The target is an ABM domain-containing protein from the Terrabacteria group.

Target sequence: MYARITVLEWKMGQKHEGMEEMLQLLRDRIVPTAKLQQGFKGFLGLLDRREGKAMAITLWEMETDLQASEVSGYYRAQLAELVPLSDLYTTPPYREVYEVIVQE

Starting nanobody, numbered sequentially along its chain: EVQLVESGGGLVQPGGSLRLSCVGSGRIESIFSMGWYRQAPGQEPEFLARIYSLGSKIYADSVKGRFTISRDLAKSTVYLQMDYLKPEDTAVYYCNARLRGSFEDAWGQGTQVTVSS

Here is the predicted structure of the unmutated complex.
């Protein structure tokens, strides 16, 4: 099982701005589309309010499923959903990939 | 497609006020947020304010407390109320829309604001 982490860092004076906008985007567009992808196994949205950092974690059955989600243009389309909120970020969203070694 | 048309620019004295309007047309349902930018000759464009679909607002520090963004959803119009204007606020002001699920923005043609005695 593999995880892709998309990391967002908020501007200091805007940590609470756009939270409702982000939650609606996740609920209405990002999560429903992710559920349709081959090998999709779960989604976690994480928030550190103190540091202004958020992570969207998608779980994939196989590494090849994660890779296919990128080659197909699915991941690029999900990043496009985040662009309208880009004034709130200190940096562009960035991607990390990990093998899941433990899940309970 | 989305089209944006700004209005309300002009000449104003220091300390004065002006309200800019931006009317959106076309596929306005695709708009996620609308904002204002300005550019003076020989300078980089400057972000001023943005209002998001659920009503959240952000402001640049340089205009916070003097400028107010607002909207009329029924008219597909966004406003920038500018108070206590200074000569440094002289610029072309642009309306911007960010579109759902897109890397591309829509831009207006700009409206000139001149602050001088």
């Amino acid at each position: 099982m593999y995880a892709r982490i998309t990391v967002l860092e908020w501007k200091m004076g805007q940590k609470h701005e756009g939270m409702e906008e982000m939650l609606q985007l996740l609920r209405d567009r990002i999560v429903p589309t992710a559920k349709l992808q081959q090998g999709f196994k779960g989604f976690l949205g994480l928030l550190d309010r103190r540091e202004g950092k958020a992570m969207a974690i998608t779980l994939w059955e196989m590494e090849t499923d994660l890779q296919a989600s990128e080659v197909s243009g699915y991941y690029r389309a999900q990043l496009a959903e985040l662009v309208p909120l880009s004034d709130l970020y200190t940096t562009p969203p960035y991607r990390e990939v990990y093998e899941v070694i433990v899940q309970e | 497609e989305v089209q944006l048309v700004e209005s309300g620019g002009g000449l104003v004295q220091p300390g004065g006020s002006l309200r800019l309007s931006c009317v959106g047309s076309g596929r306005i349902e695709s708009i996620f947020s609308m904002g204002w930018y300005r550019q003076a000759p020989g300078q980089e464009p400057e972000f001023l304010a943005r209002i998001y679909s659920l009503g959240s607002k952000i402001y640049a520090d340089s205009v916070k407390g003097r400028f107010t963004i607002s909207r009329d959803l029924a008219k597909s119009t966004v406003y920038l109320q500018m108070d206590y204007l200074k000569p440094e606020d002289t610029a072309v002001y642009y309306c911007n829309a960010r579109l759902r699920g897109s890397f591309e923005d829509a831009w207006g043609q700009g409206t000139q604001v001149t602050v001088s005695s």

Every structure and outcome here is a computed prediction, and none rests on a binding measurement.

We begin with S56->K in the binder's CDR2, where the serine rests against the target's E21. For this variant, predicted affinity falls relative to the starting design. No reliable binding pose emerges. A lysine beside a glutamate sounds attractive, but the site may lack room for a longer side chain. The starting design remains the current lead.

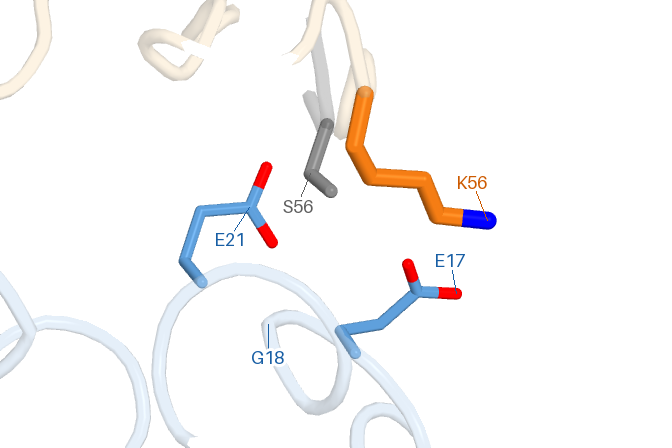
S56->K near the target's E17, G18 and E21, with the old side chain in gray, the new one in orange and target residues in blue. The close-ups each come from a single predicted structure, whose polar contacts are dashed; only those that persist from model to model count as bonds in the text.

Next door, K57->F replaces a lysine that only grazes the target's E17. With this substitution, the binder is predicted to bind about as tightly as before. The phenylalanine also just grazes E17, so this side chain probably matters little. Elsewhere, binder F32 gains contact with target E21 and L25, and binder S56 hydrogen-bonds to the backbone of target G18, while binder S53 loses its bond to E21. The substitution is not kept.

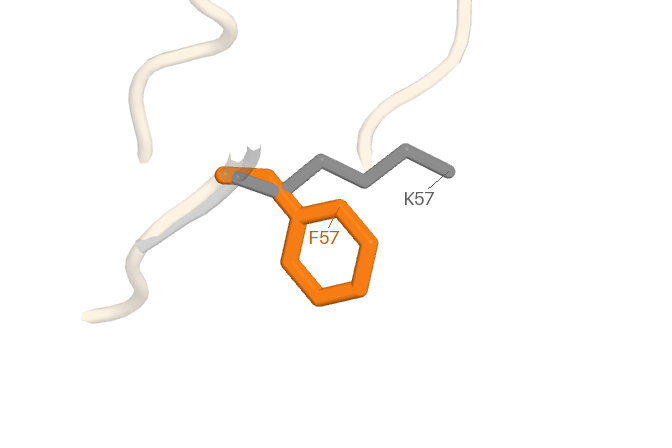
K57->F, with no target residue near enough to be drawn.

G55->Y alters a CDR2 glycine whose backbone hydrogen-bonds to the target's E21. The mutant is expected to bind less avidly than the current lead. It has no dependable pose, and we drop it. Glycine permits backbone angles that other residues find costly, and the loop may need those angles to reach E21.

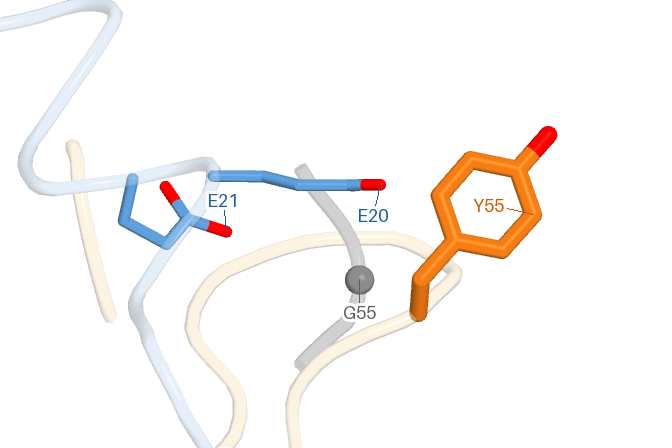
G55->Y laid onto the earlier design's pose, beside the target's E20 and E21.

S56->N returns to the serine lying against the target's E21. Modelled affinity drops relative to the current lead, which stays. The complex cannot be placed with confidence. Asparagine is polar and only modestly larger, so the fit here seems to depend on serine's particular size and shape.

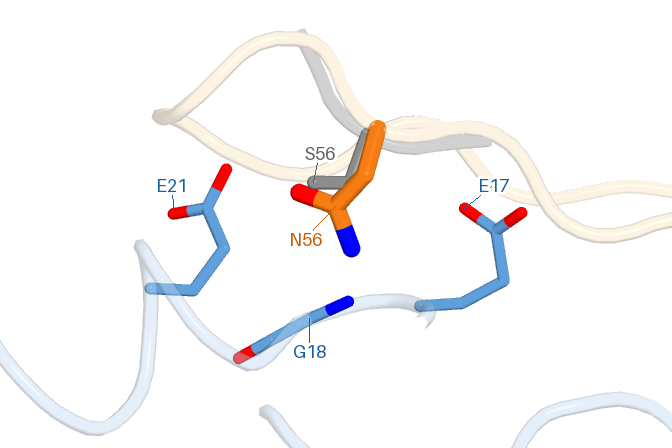
S56->N laid onto the earlier design's pose, near the target's E17, G18 and E21.

L54->R changes a CDR2 leucine that lies against the target's helical E20, E21 and Q24 and makes a backbone hydrogen bond to E21. With arginine, the binder appears in the model to bind less tightly. No convincing pose is found, and the leucine stays. Despite the acidic neighbours, a compact nonpolar group may suit the carbon stems of these side chains better than a charge does.

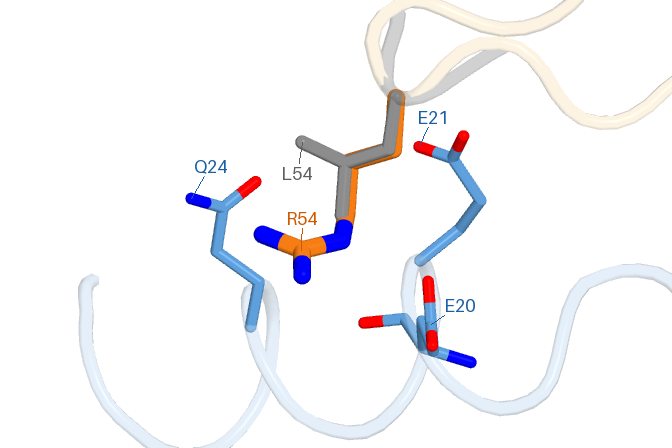
L54->R laid onto the earlier design's pose, with the target's E20, E21 and Q24.

G55->K tests another side chain at the glycine whose backbone binds the target's E21. This mutant should, by prediction, bind less avidly than the current lead. Its pose is uncertain, and it is set aside. Tyrosine and lysine have little in common, which suggests that losing glycine is itself the problem.

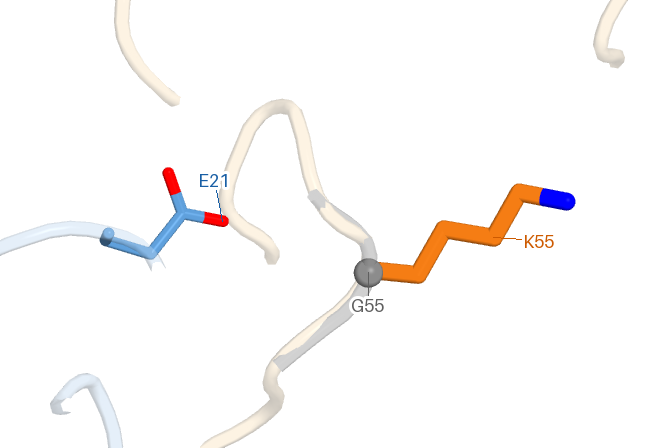
G55->K beside the target's E21.

In CDR3, R100->Y replaces an arginine that merely brushes the target's R29. For this variant, computed affinity rises. The tyrosine settles against target L25 and R29, plausibly covering nonpolar surface while removing a repulsion between like charges. Binder F32 also gains contact with target E21 and L25, and binder S53 moves its hydrogen bond from E21 to Q24. This variant becomes the current lead.

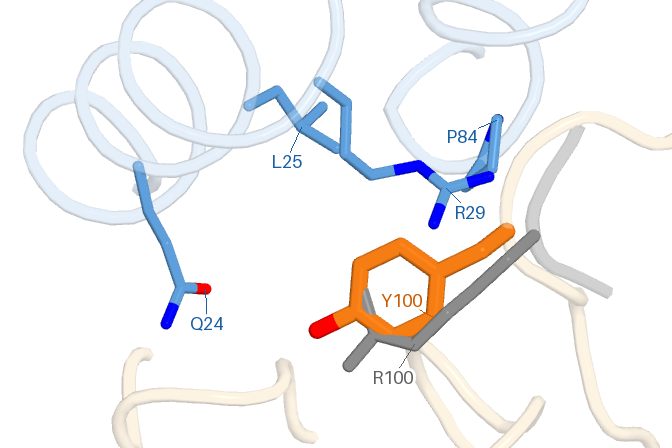
R100->Y among the target's Q24, L25, R29 and P84.

Y100->D exchanges that tyrosine, with its contacts to target L25 and R29, for a small acid. The binder is now predicted to bind far less tightly. No trustworthy pose remains, so we keep the tyrosine. Aspartate could in principle pair with R29, but it cannot cover L25. The ring's advantage therefore seems to go beyond removing a positive charge.

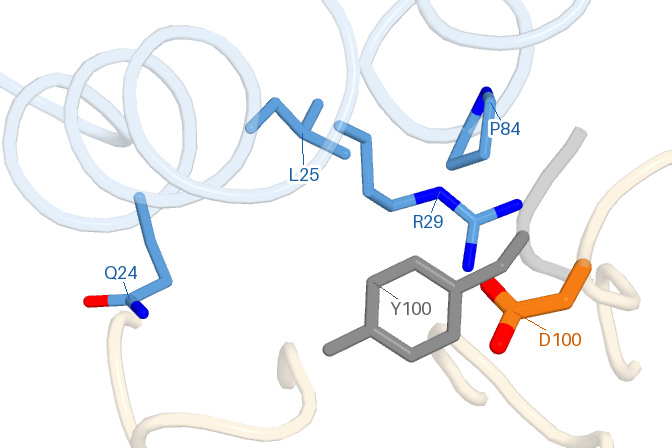
Y100->D with the target's Q24, L25, R29 and P84.

S102->R changes a CDR3 serine in only faint contact with the target's A80 and V83. The mutant is expected to bind much less avidly than the current lead. It has no well-defined pose and is discarded. The serine's sparse contacts do not explain so large an effect.

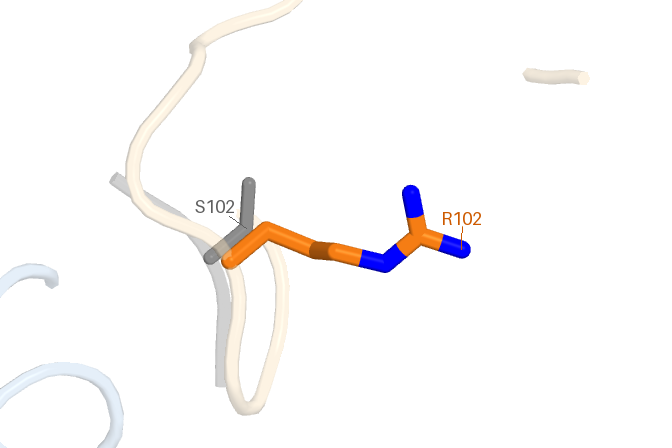
S102->R, with no target residue within drawing distance.

Back in CDR2, L54->E puts an acid in place of the leucine lying against target E20, E21 and Q24. Predicted affinity falls sharply relative to the current lead. There is no reliable pose, and the variant is dropped. Repulsion from the target's glutamates may contribute, but since arginine also loses here, the likelier common cause is the loss of leucine's nonpolar packing.

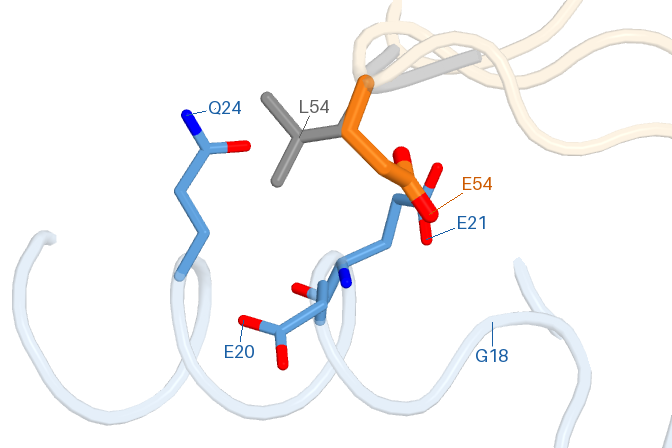
L54->E laid onto the earlier design's pose, near the target's G18, E20, E21 and Q24.

S102->D brings a negative charge to the serine that skims the target's A80 and V83. With it, the binder appears in the model to bind much less tightly. Again the pose is unresolved, and the serine stays. Both charges fare badly, so this small neutral residue may help shape CDR3, although the contacts cannot show that.

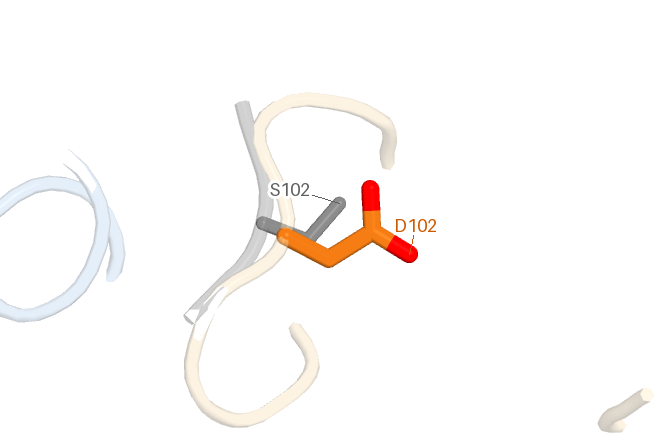
S102->D, with no target residue close enough to appear.

In CDR1, S33->Y enlarges a serine that lightly touches the target's P84. The mutant is predicted to bind far less avidly than the current lead. It finds no convincing pose and is not kept. A bulky ring may crowd the target segment around P84, on which binder F32 and R98 both rest.

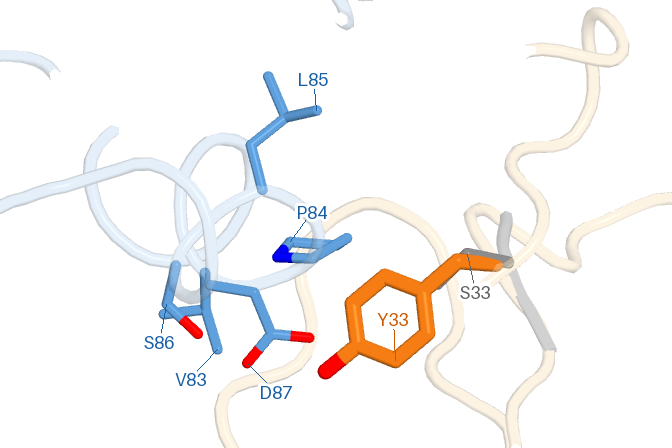
S33->Y laid onto the earlier design's pose, beside the target's V83, P84, L85, S86 and D87.

S53->Y replaces the CDR2 serine that, in the current lead, hydrogen-bonds to the target's Q24. For this variant, modelled affinity declines. The tyrosine lies against target E21 and Q24, but the hydrogen bond is gone. The added packing apparently does not repay the loss of a short polar link, so serine is retained.

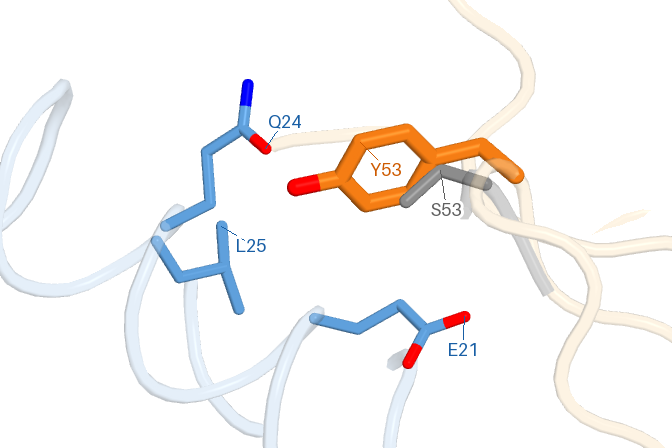
S53->Y with the target's E21, Q24 and L25.

G101->H changes a CDR3 glycine whose backbone hydrogen-bonds to the target's E81. With histidine, the binder is expected to bind less tightly. The new residue hydrogen-bonds to target R29 and E81 and leans against E81, while binder F103 loses contact with target R76. Accommodating a side chain may shift the loop at a cost that outweighs the new bonds. The current lead is unchanged.

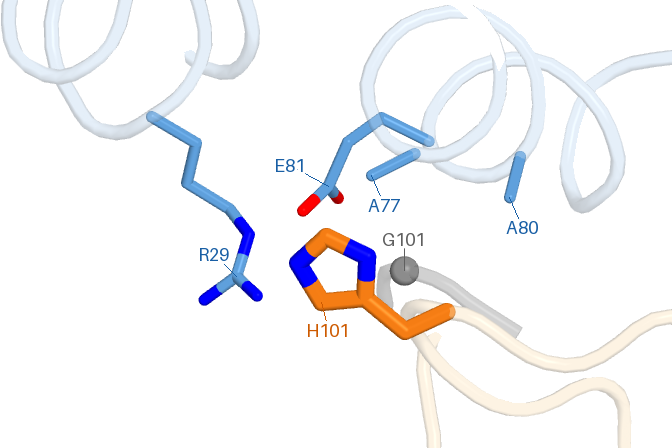
G101->H among the target's R29, A77, A80 and E81.

Y52->L shrinks a CDR2 tyrosine that contacts the target's E21, L85 and L88. This mutant is predicted to bind more avidly than the current lead. Leucine keeps E21 and L85 but gives up L88. Binder S56 also loses a hydrogen bond to the backbone of target G18, and binder I58 loses contact with target Q14 and E17. These losses do not explain the gain, though a smaller side chain may let the loop seat more comfortably. We carry this variant forward as the current lead.

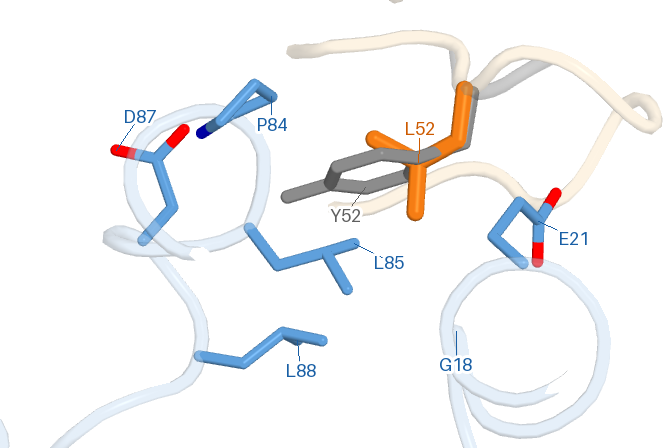
Y52->L with the target's G18, E21, P84, L85, D87 and L88.

S56->L replaces a serine that now hydrogen-bonds to the target's E21 through both backbone and side chain. Computed affinity falls steeply relative to the current lead. No dependable pose is found, and the serine stays. Leucine has no hydroxyl to offer E21. Together with lysine and asparagine, it suggests that this site needs a very small hydrogen-bond donor.

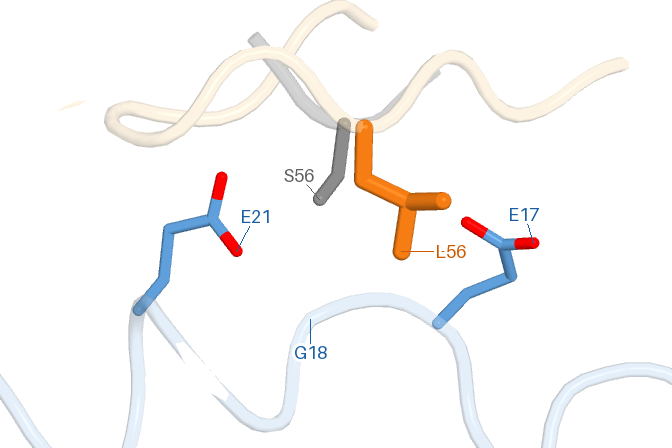
S56->L laid onto the earlier design's pose, near the target's E17, G18 and E21.

G101->R alters the CDR3 glycine, which in the current lead only skims the target's R29, A80 and E81. With arginine, the binder is modelled as binding far less tightly. The pose is uncertain, and the variant is dropped. As with histidine, the loop seems to accommodate a large side chain poorly, and repulsion from R29 may add to the cost.

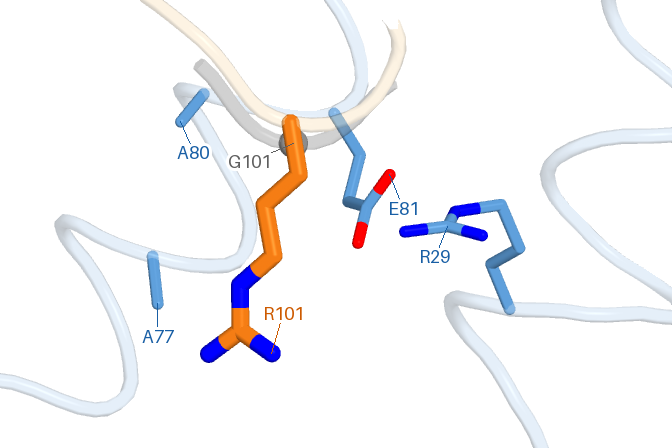
G101->R among the target's R29, A77, A80 and E81.

S33->G removes the CDR1 side chain that grazes the target's P84. The mutant is expected to bind more avidly than the current lead. Glycine makes no persistent target contact, and binder L52 loses its contact with target L85. However, binder R98 gains hydrogen bonds to the backbones of target V83 and P84. Clearing space may let that arginine settle closer, which also fits the poor result with tyrosine at position 33. This variant becomes the current lead.

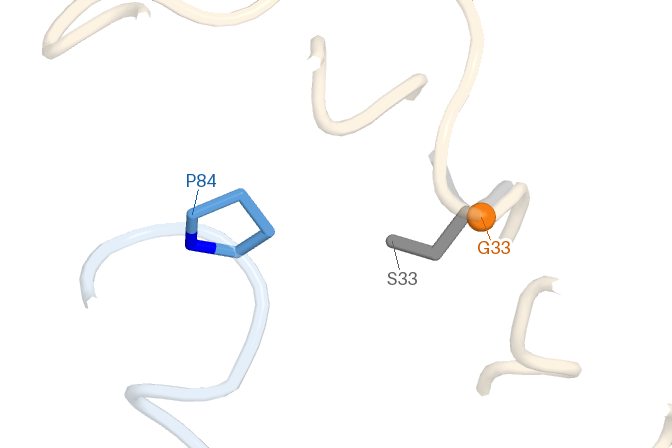
S33->G beside the target's P84.

The best design overall is thus S33->G + Y52->L + R100->Y. It has a confidently modelled interface and is predicted to bind far better than the starting nanobody.

Final sequence: EVQLVESGGGLVQPGGSLRLSCVGSGRIESIFGMGWYRQAPGQEPEFLARILSLGSKIYADSVKGRFTISRDLAKSTVYLQMDYLKPEDTAVYYCNARLYGSFEDAWGQGTQVTVSS

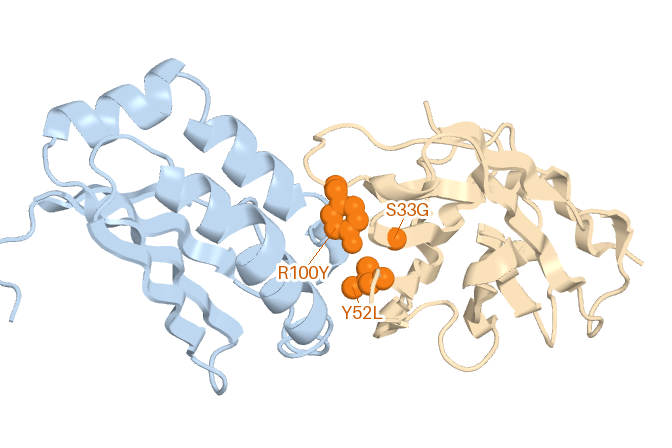
The whole final complex, with the target in pale blue, the binder in pale orange and the substituted positions as orange spheres.

What does this target want from a binder? Around its E21, the predictions favor a compact CDR2: leucine over tyrosine at binder position 52, serine at 53 to bond with target Q24, nonpolar leucine at 54, and glycine at 55 and serine at 56 to bond with E21. Against target L25 and R29, they favor an aromatic ring at binder position 100, and near target P84 they favor glycine at binder position 33.

The rest of the modelled interface relies on residues that no variant tests. Binder R50 and R98 form salt bridges with target D87, and R98 also bonds to S86 and the nearby backbone. Binder F32 covers target E21, L25, P84 and L85, while binder F103 lies along target R76, L79, A80 and V83. Binder F47 and I58 meet target D87, with I58 also reaching L88.

The predictions argue against bulk at binder positions 33, 53, 55, 56 and 101, and against either charge at 54, 100 and 102. Placing an opposite charge near a charged target residue brings no predicted gain in these variants, whereas a well-placed ring and smaller side chains at 33 and 52 do.